Reshaping a minibinder against BstYI

The target is BstYI, a restriction endonuclease, here in a sequence from Chloroflexota.

Target sequence: MRAAYEYSHLGGSEILRSRFPEIDAAIQDVITGIGSDFRTKRSAEKTMKGKMLFSPKAINAAFRAEFNARGFQELKRSVKPDVPGWDTSQLRPGNKQIDFARDRVLVEVQLGKYFAMFYDMAKLEYFYRQNEADVGVEIVPSHRLAAEMSSGVGRGEMLVTDIIGLQRQFPTFPVKVIFIEPD

The site combines a helical surface bearing Phe115, Phe118 and Tyr119 with a loop running through Val83 and Trp86. A 94-residue minibinder meets it with strands and loops.

Starting binder: MKYRLFFTVEKDKDDPDGLEGVMLILTDEDGNVHESAKSSKDEDEPFIPLTLLFPDGDTVTIDEDSKVADILDKLRKAAEKNGIDLTLIGEQEN

Structure prediction before any mutation:
Amino acid sequence: MRAAYEYSHLGGSEILRSRFPEIDAAIQDVITGIGSDFRTKRSAEKTMKGKMLFSPKAINAAFRAEFNARGFQELKRSVKPDVPGWDTSQLRPGNKQIDFARDRVLVEVQLGKYFAMFYDMAKLEYFYRQNEADVGVEIVPSHRLAAEMSSGVGRGEMLVTDIIGLQRQFPTFPVKVIFIEPD
Amino acid sequence: MKYRLFFTVEKDKDDPDGLEGVMLILTDEDGNVHESAKSSKDEDEPFIPLTLLFPDGDTVTIDEDSKVADILDKLRKAAEKNGIDLTLIGEQEN
Repeated sequence: MRAAYEYSHLGGSEILRSRFPEIDAAIQDVITGIGSDFRTKRSAEKTMKGKMLFSPKAINAAFRAEFNARGFQELKRSVKPDVPGWDTSQLRPGNKQIDFARDRVLVEVQLGKYFAMFYDMAKLEYFYRQNEADVGVEIVPSHRLAAEMSSGVGRGEMLVTDIIGLQRQFPTFPVKVIFIEPD
Repeated sequence: MKYRLFFTVEKDKDDPDGLEGVMLILTDEDGNVHESAKSSKDEDEPFIPLTLLFPDGDTVTIDEDSKVADILDKLRKAAEKNGIDLTLIGEQEN
């Protein structure tokens, strides 16, 4: 895979490059190092039946292997809902989980539905506010890669469009969005 | 304190009022996340029902059989009654 382009929210790219240069380089090395040989999923979708698509499962497995080899680890916390003035007493604790954490850098690879991309912003914001991170990185498919995946896969450009449209209302933390494509 | 509720749905491709997935994020005006939840139909994961209990005692329940228009109507009404800023987000289809 290659990083086709990026978006820097609240200085995310600049913070990553200046304060975490080794981690910034490691993330780029992971993206290039997994390659692009993932067109291995046969579509059962009516409009694409039999077409070979990129496999999110295979890409995610490759990312996990490469990130883990470079000292990135899962970050997971049990979280009980707490909304002042709301009755949350009947809610059970949930979990918030980040795929790849190293030092104060949190990385998500999101090849799923669009709402999962935006939900990642909530997870990253939570950990940032808990003082467990300084910058987030969201790795998403560009529209070109998404077009070669199942029709349910979200486009990374839509995430950036919504972040810009919210005019700093949310997220309120530094994040770098990296758009990946096949080589 | 004024809350913001970010809400989106993934519509069923075969039923425009049908629900494939849902996401919600509740923040305060400073951006602190007080609650976040998502649920979707997936080959590997069940749709876990979501229930929001608002300060005035109203509830909104979202399950796999819920209709998109009904959910939005209930959320708008509950948000208005409770002074919550409801923001709809999501991928645009052409």

All structures and binding effects here are predicted by computation, not measured. Each candidate carries several binder mutations and is compared with the parent sequence, the best design so far.

We begin with R4Q/G90L, which is expected to be a weaker binder. In the parent, binder Arg4 rests against target Gln169, and the Gly90 backbone hydrogen-bonds to target Asp162. Leucine might crowd that close approach, but the candidate has no reliable modelled placement to check.

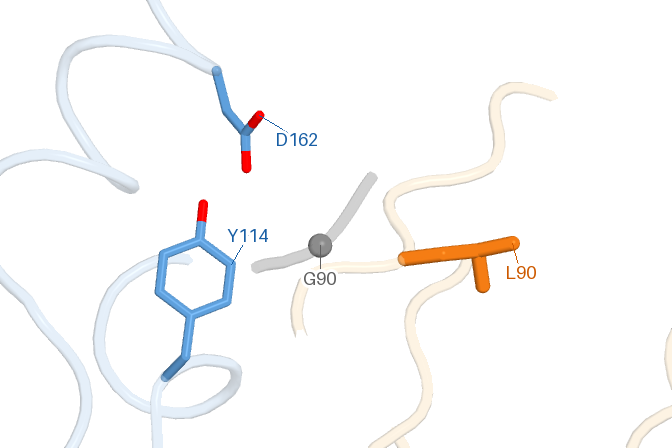
G90L beside target Tyr114 and Asp162, with the old residue in gray, the new in orange and the target in blue. These views use one predicted model apiece and draw its polar contacts as dashes; the description keeps to bonds found in a majority of the models.

With V33I/G90F, predicted affinity falls. Binder Val33 had fitted against target Ala122, Glu125 and Phe170. Both replacements add bulk, and the binding geometry again becomes uncertain, so neither can be singled out.

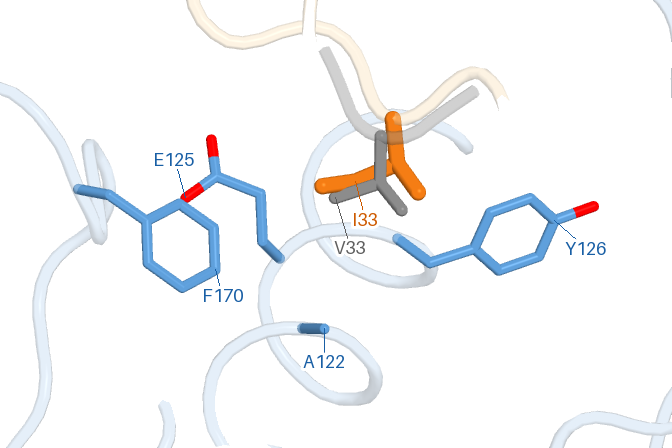
V33I with target Ala122, Glu125, Tyr126 and Phe170.

E10M/E35Y makes the modelled interaction much stronger. Binder Met10 keeps the glutamate's contacts with target Lys113 and Phe115, while Tyr35 stays on target Pro81 and also reaches Leu91. Nearby, the backbones of binder Ser36 and Lys38 gain hydrogen bonds to target Tyr119 and Arg92. Replacing charges with greasier side chains plausibly suits these nonpolar neighbours. This becomes the parent sequence.

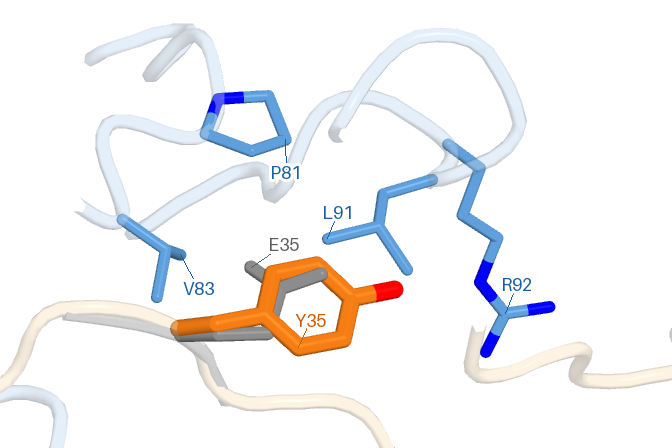
E35Y with target Pro81, Val83, Leu91 and Arg92.

G31N/L53I scores about level with the parent. Where glycine only grazed the target, binder Asn31 hydrogen-bonds to Thr172 and the Gln169 backbone. Ile53 keeps leucine's contacts with target Asp87 and Gln90. However, binder Asn32 releases target Arg129 and binder Val33 leaves target Phe170, so gains and losses may cancel. The parent stays.

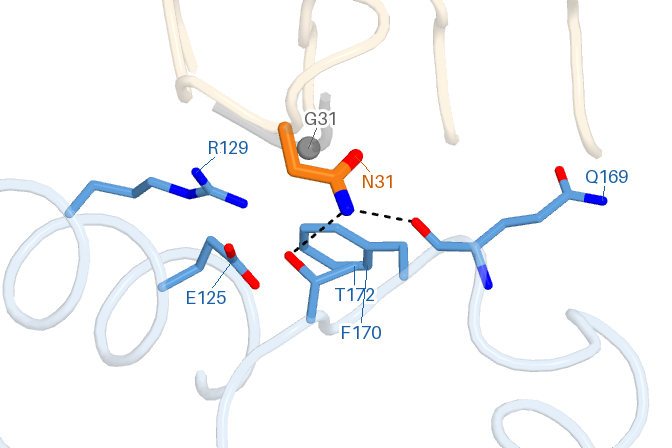
G31N with target Glu125, Arg129, Gln169, Phe170 and Thr172.

For E20D/L53K, predicted affinity rises. Binder Asp20 preserves the salt bridge to target Lys113. Lys53 gives up leucine's contact with target Gln90 but forms a salt bridge with Asp87. That charge pairing is a likely contributor, though it is not tested alone. Both mutations are carried forward.

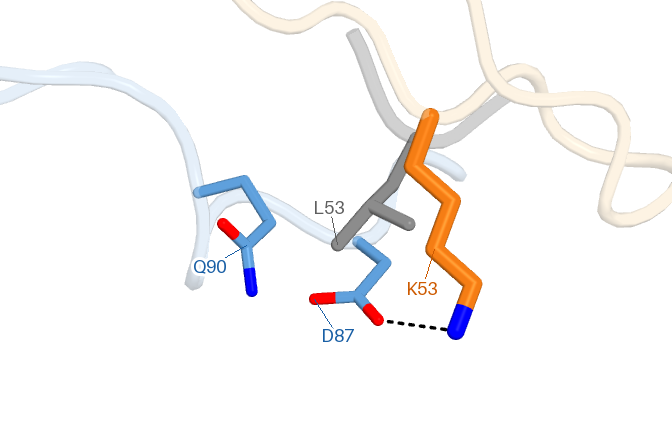
L53K with target Asp87 and Gln90.

H34Y/Y35S/S36F is predicted to diminish binding. Binder position 34 loses its hydrogen bond to the target Asp82 backbone, and Ser35 cannot reach target Leu91. Phe36 touches more of the target helix, but lacks the serine hydroxyl that bonded to Lys96 and Tyr119. Extra packing apparently does not repay what this strand loses.

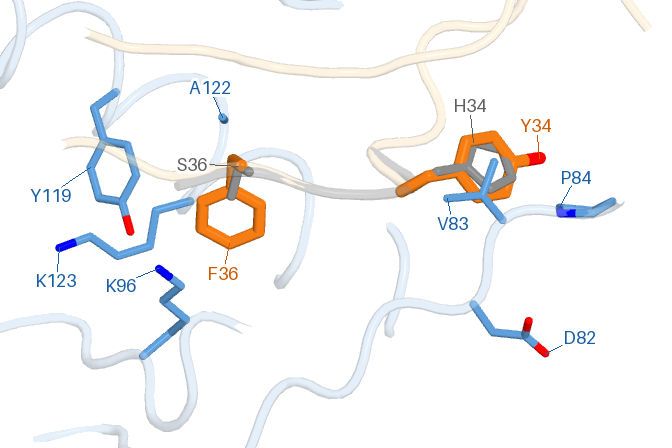
S36F and H34Y with target Asp82, Val83, Pro84, Lys96, Tyr119, Ala122 and Lys123.

N32R/E91V leaves predicted affinity essentially unchanged, and is not kept. Binder Arg32 still lies against target Arg129 but without asparagine's hydrogen bond, and Val91 drops glutamate's contact with target Met158. Neither interaction seems essential, although a new bond from the binder Asp30 backbone to target Thr172 may compensate.

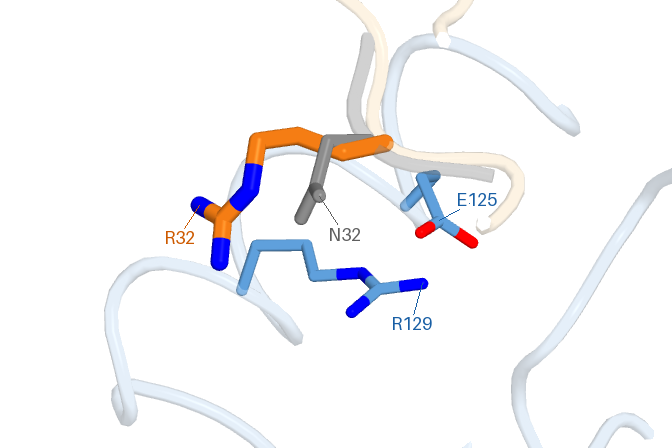
N32R with target Glu125 and Arg129.

Y35R/G90A is expected to be a far weaker binder. Binder Arg35 retains target Leu91 but loses Pro81 and a hydrogen bond to the Arg92 backbone, and the backbone bonds from binder Ser36 and Lys38 disappear. Ala90 no longer bonds to target Asp162. Two separate parts of the interface loosen, and either could drive the drop.

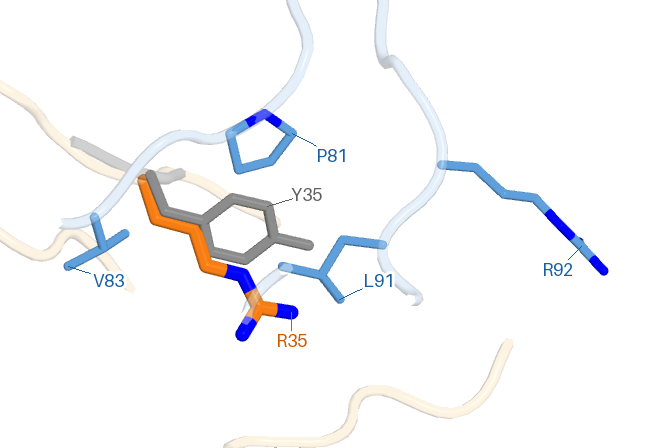
Y35R with target Pro81, Val83, Leu91 and Arg92.

A37G/I48F/I84R scores far below the parent. Binder Ala37 had little contact to lose, but the two isoleucines lay against target Arg92 and Trp86, and neither replacement holds a steady contact. Binder Tyr3 and His34 also lose hydrogen bonds to that target loop, suggesting a wider disturbance of the fit.

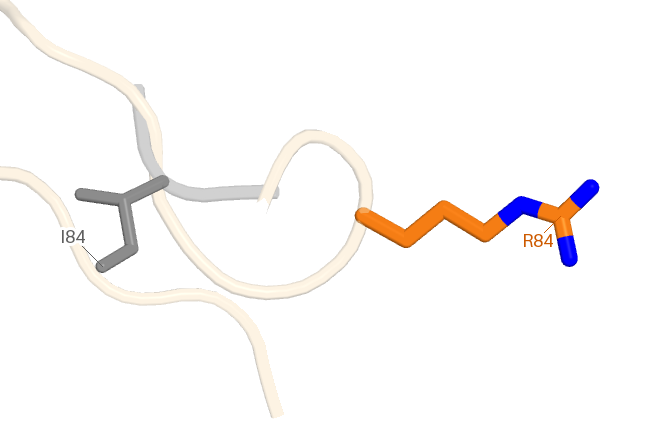
I84R, with the old binder overlaid on the new pose and no target residue near enough to draw.

With M23V/F54D, the modelled interaction gets weaker. The shorter binder Val23 keeps target Phe115 and Tyr119 but misses Phe118. Asp54 sets a charge against target Trp86 in place of an aromatic ring, and binder Tyr3 detaches from that loop. Both hydrophobic patches are probably less well covered.

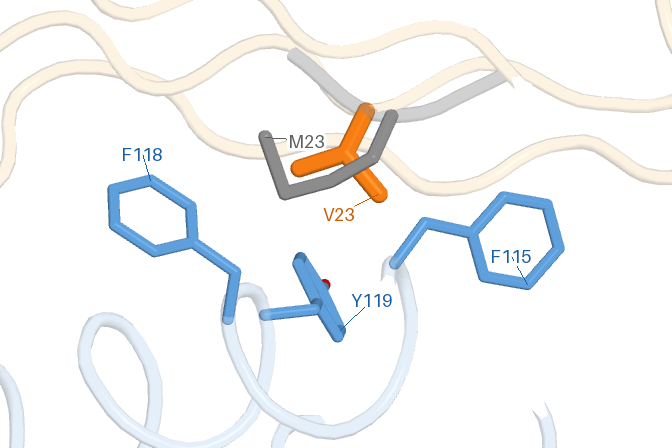
M23V with target Phe115, Phe118 and Tyr119.

M10F/F54L also lowers predicted affinity. Binder Phe10 adds target Lys113 to methionine's contact with Phe115, and Leu54 still touches target Trp86. The contacts do not clearly explain the decline, though leucine may cover tryptophan less well than phenylalanine does.

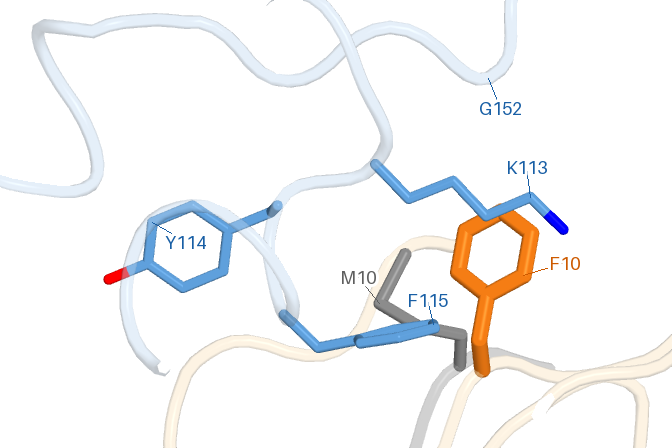
M10F with target Lys113, Tyr114, Phe115 and Gly152.

K13H/P49D makes no real difference to predicted binding. Binder His13 forfeits lysine's salt bridge with target Glu45, while Asp49, replacing a proline with no stable contact, merely brushes target Arg92. These loop positions seem peripheral, and the parent remains.

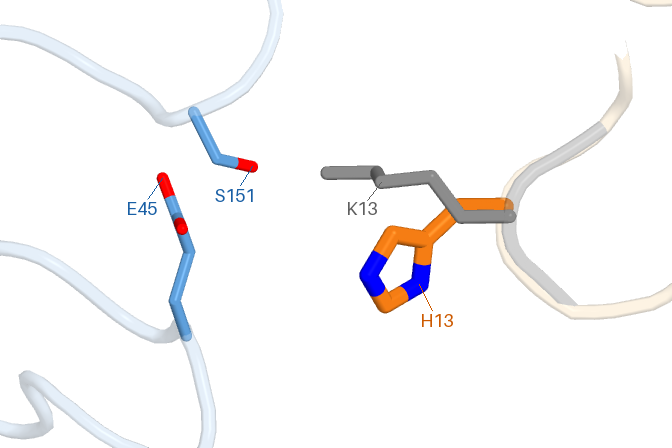
K13H with target Glu45 and Ser151.

For D20F/L26R, predicted affinity falls steeply. The mutations remove the binder's acidic partner for target Lys113 and put a charge where leucine nestled against target Val83 and Trp86. Either mismatch could be costly, but no dependable pose emerges to confirm it.

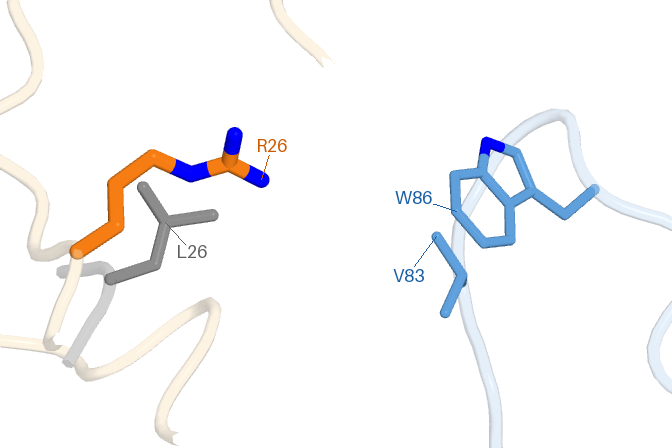
L26R with target Val83 and Trp86.

K13R/G31S/G90S is predicted to boost binding. Binder Arg13 trades target Glu45 for a hydrogen bond to Ser151. Ser31 settles against target Glu125 and Thr172 and bonds to the Gln169 backbone, while binder Asn32 lets go of target Arg129. Ser90 keeps glycine's backbone bond to target Asp162 and adds one from its hydroxyl, which alanine, leucine and phenylalanine cannot offer. Since similar contacts at positions 13 and 31 brought no gain in G31N/L53I, Ser90 is a plausible contributor, but it is not isolated. All three enter the parent sequence.

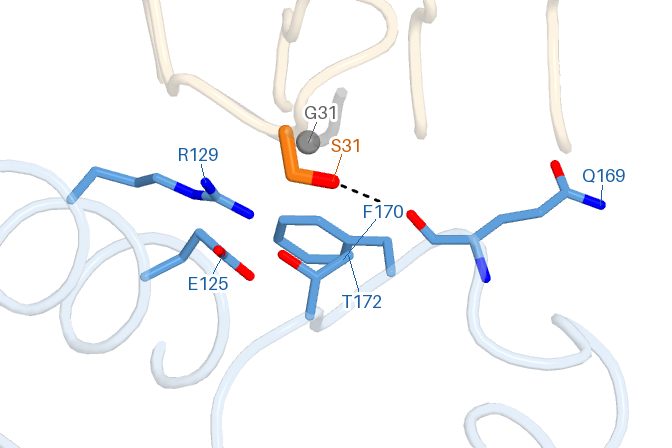
G31S with target Glu125, Arg129, Gln169, Phe170 and Thr172.

M23W/Y35W scores far below this parent. Binder Met23 had fitted among target Phe115, Phe118 and Tyr119, and Tyr35 against target Pro81 and Leu91. Tryptophan may be too bulky at one or both positions, though the modelled complex is too uncertain to tell.

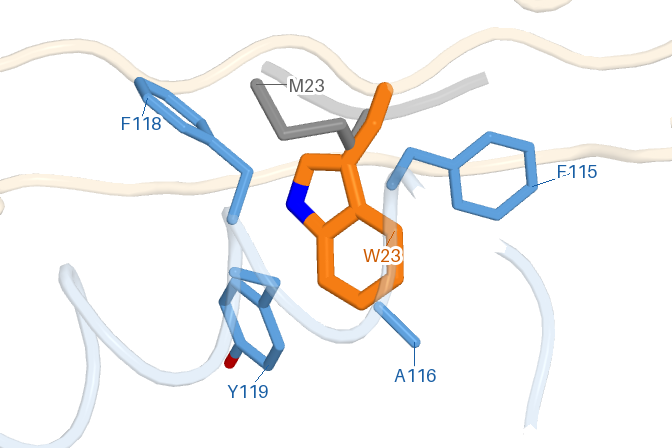
M23W with target Phe115, Ala116, Phe118 and Tyr119.

The best design overall therefore carries E10M/K13R/E20D/G31S/E35Y/L53K/G90S. It has a confidently modelled interface and is expected to be a much stronger binder than the starting sequence.

Final binder: MKYRLFFTVMKDRDDPDGLDGVMLILTDEDSNVHYSAKSSKDEDEPFIPLTLKFPDGDTVTIDEDSKVADILDKLRKAAEKNGIDLTLISEQEN

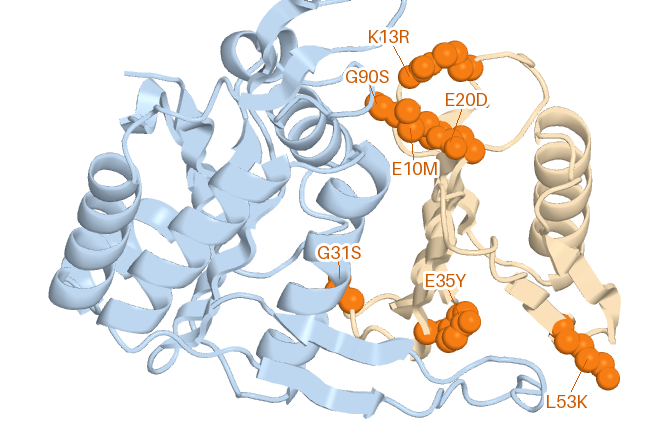
The final complex, with the target pale blue, the binder pale orange and side chains changed from the start as orange spheres.

So what does this target want? With the caution that mutations were tested in groups, the predictions favor well-fitted hydrophobic cover on two patches. Binder Met10, Met23 and Ile25 lie over the target's Phe115, Phe118 and Tyr119. Binder Tyr3, Leu26, Phe54 and Ile84 gather around target Trp86, with Tyr35 nearby on target Pro81 and Leu91.

Around these patches, the predictions favor matched polar partners: an acid at binder position 20 for target Lys113, lysine at 53 for target Asp87, histidine at 34 for the target Asp82 backbone, and small hydrogen-bonding serines at 31, 36 and 90. They argue against charges at binder positions 26, 35, 54 and 84, against valine or tryptophan in place of Met23, and against nonpolar side chains at 90, facing target Asp162.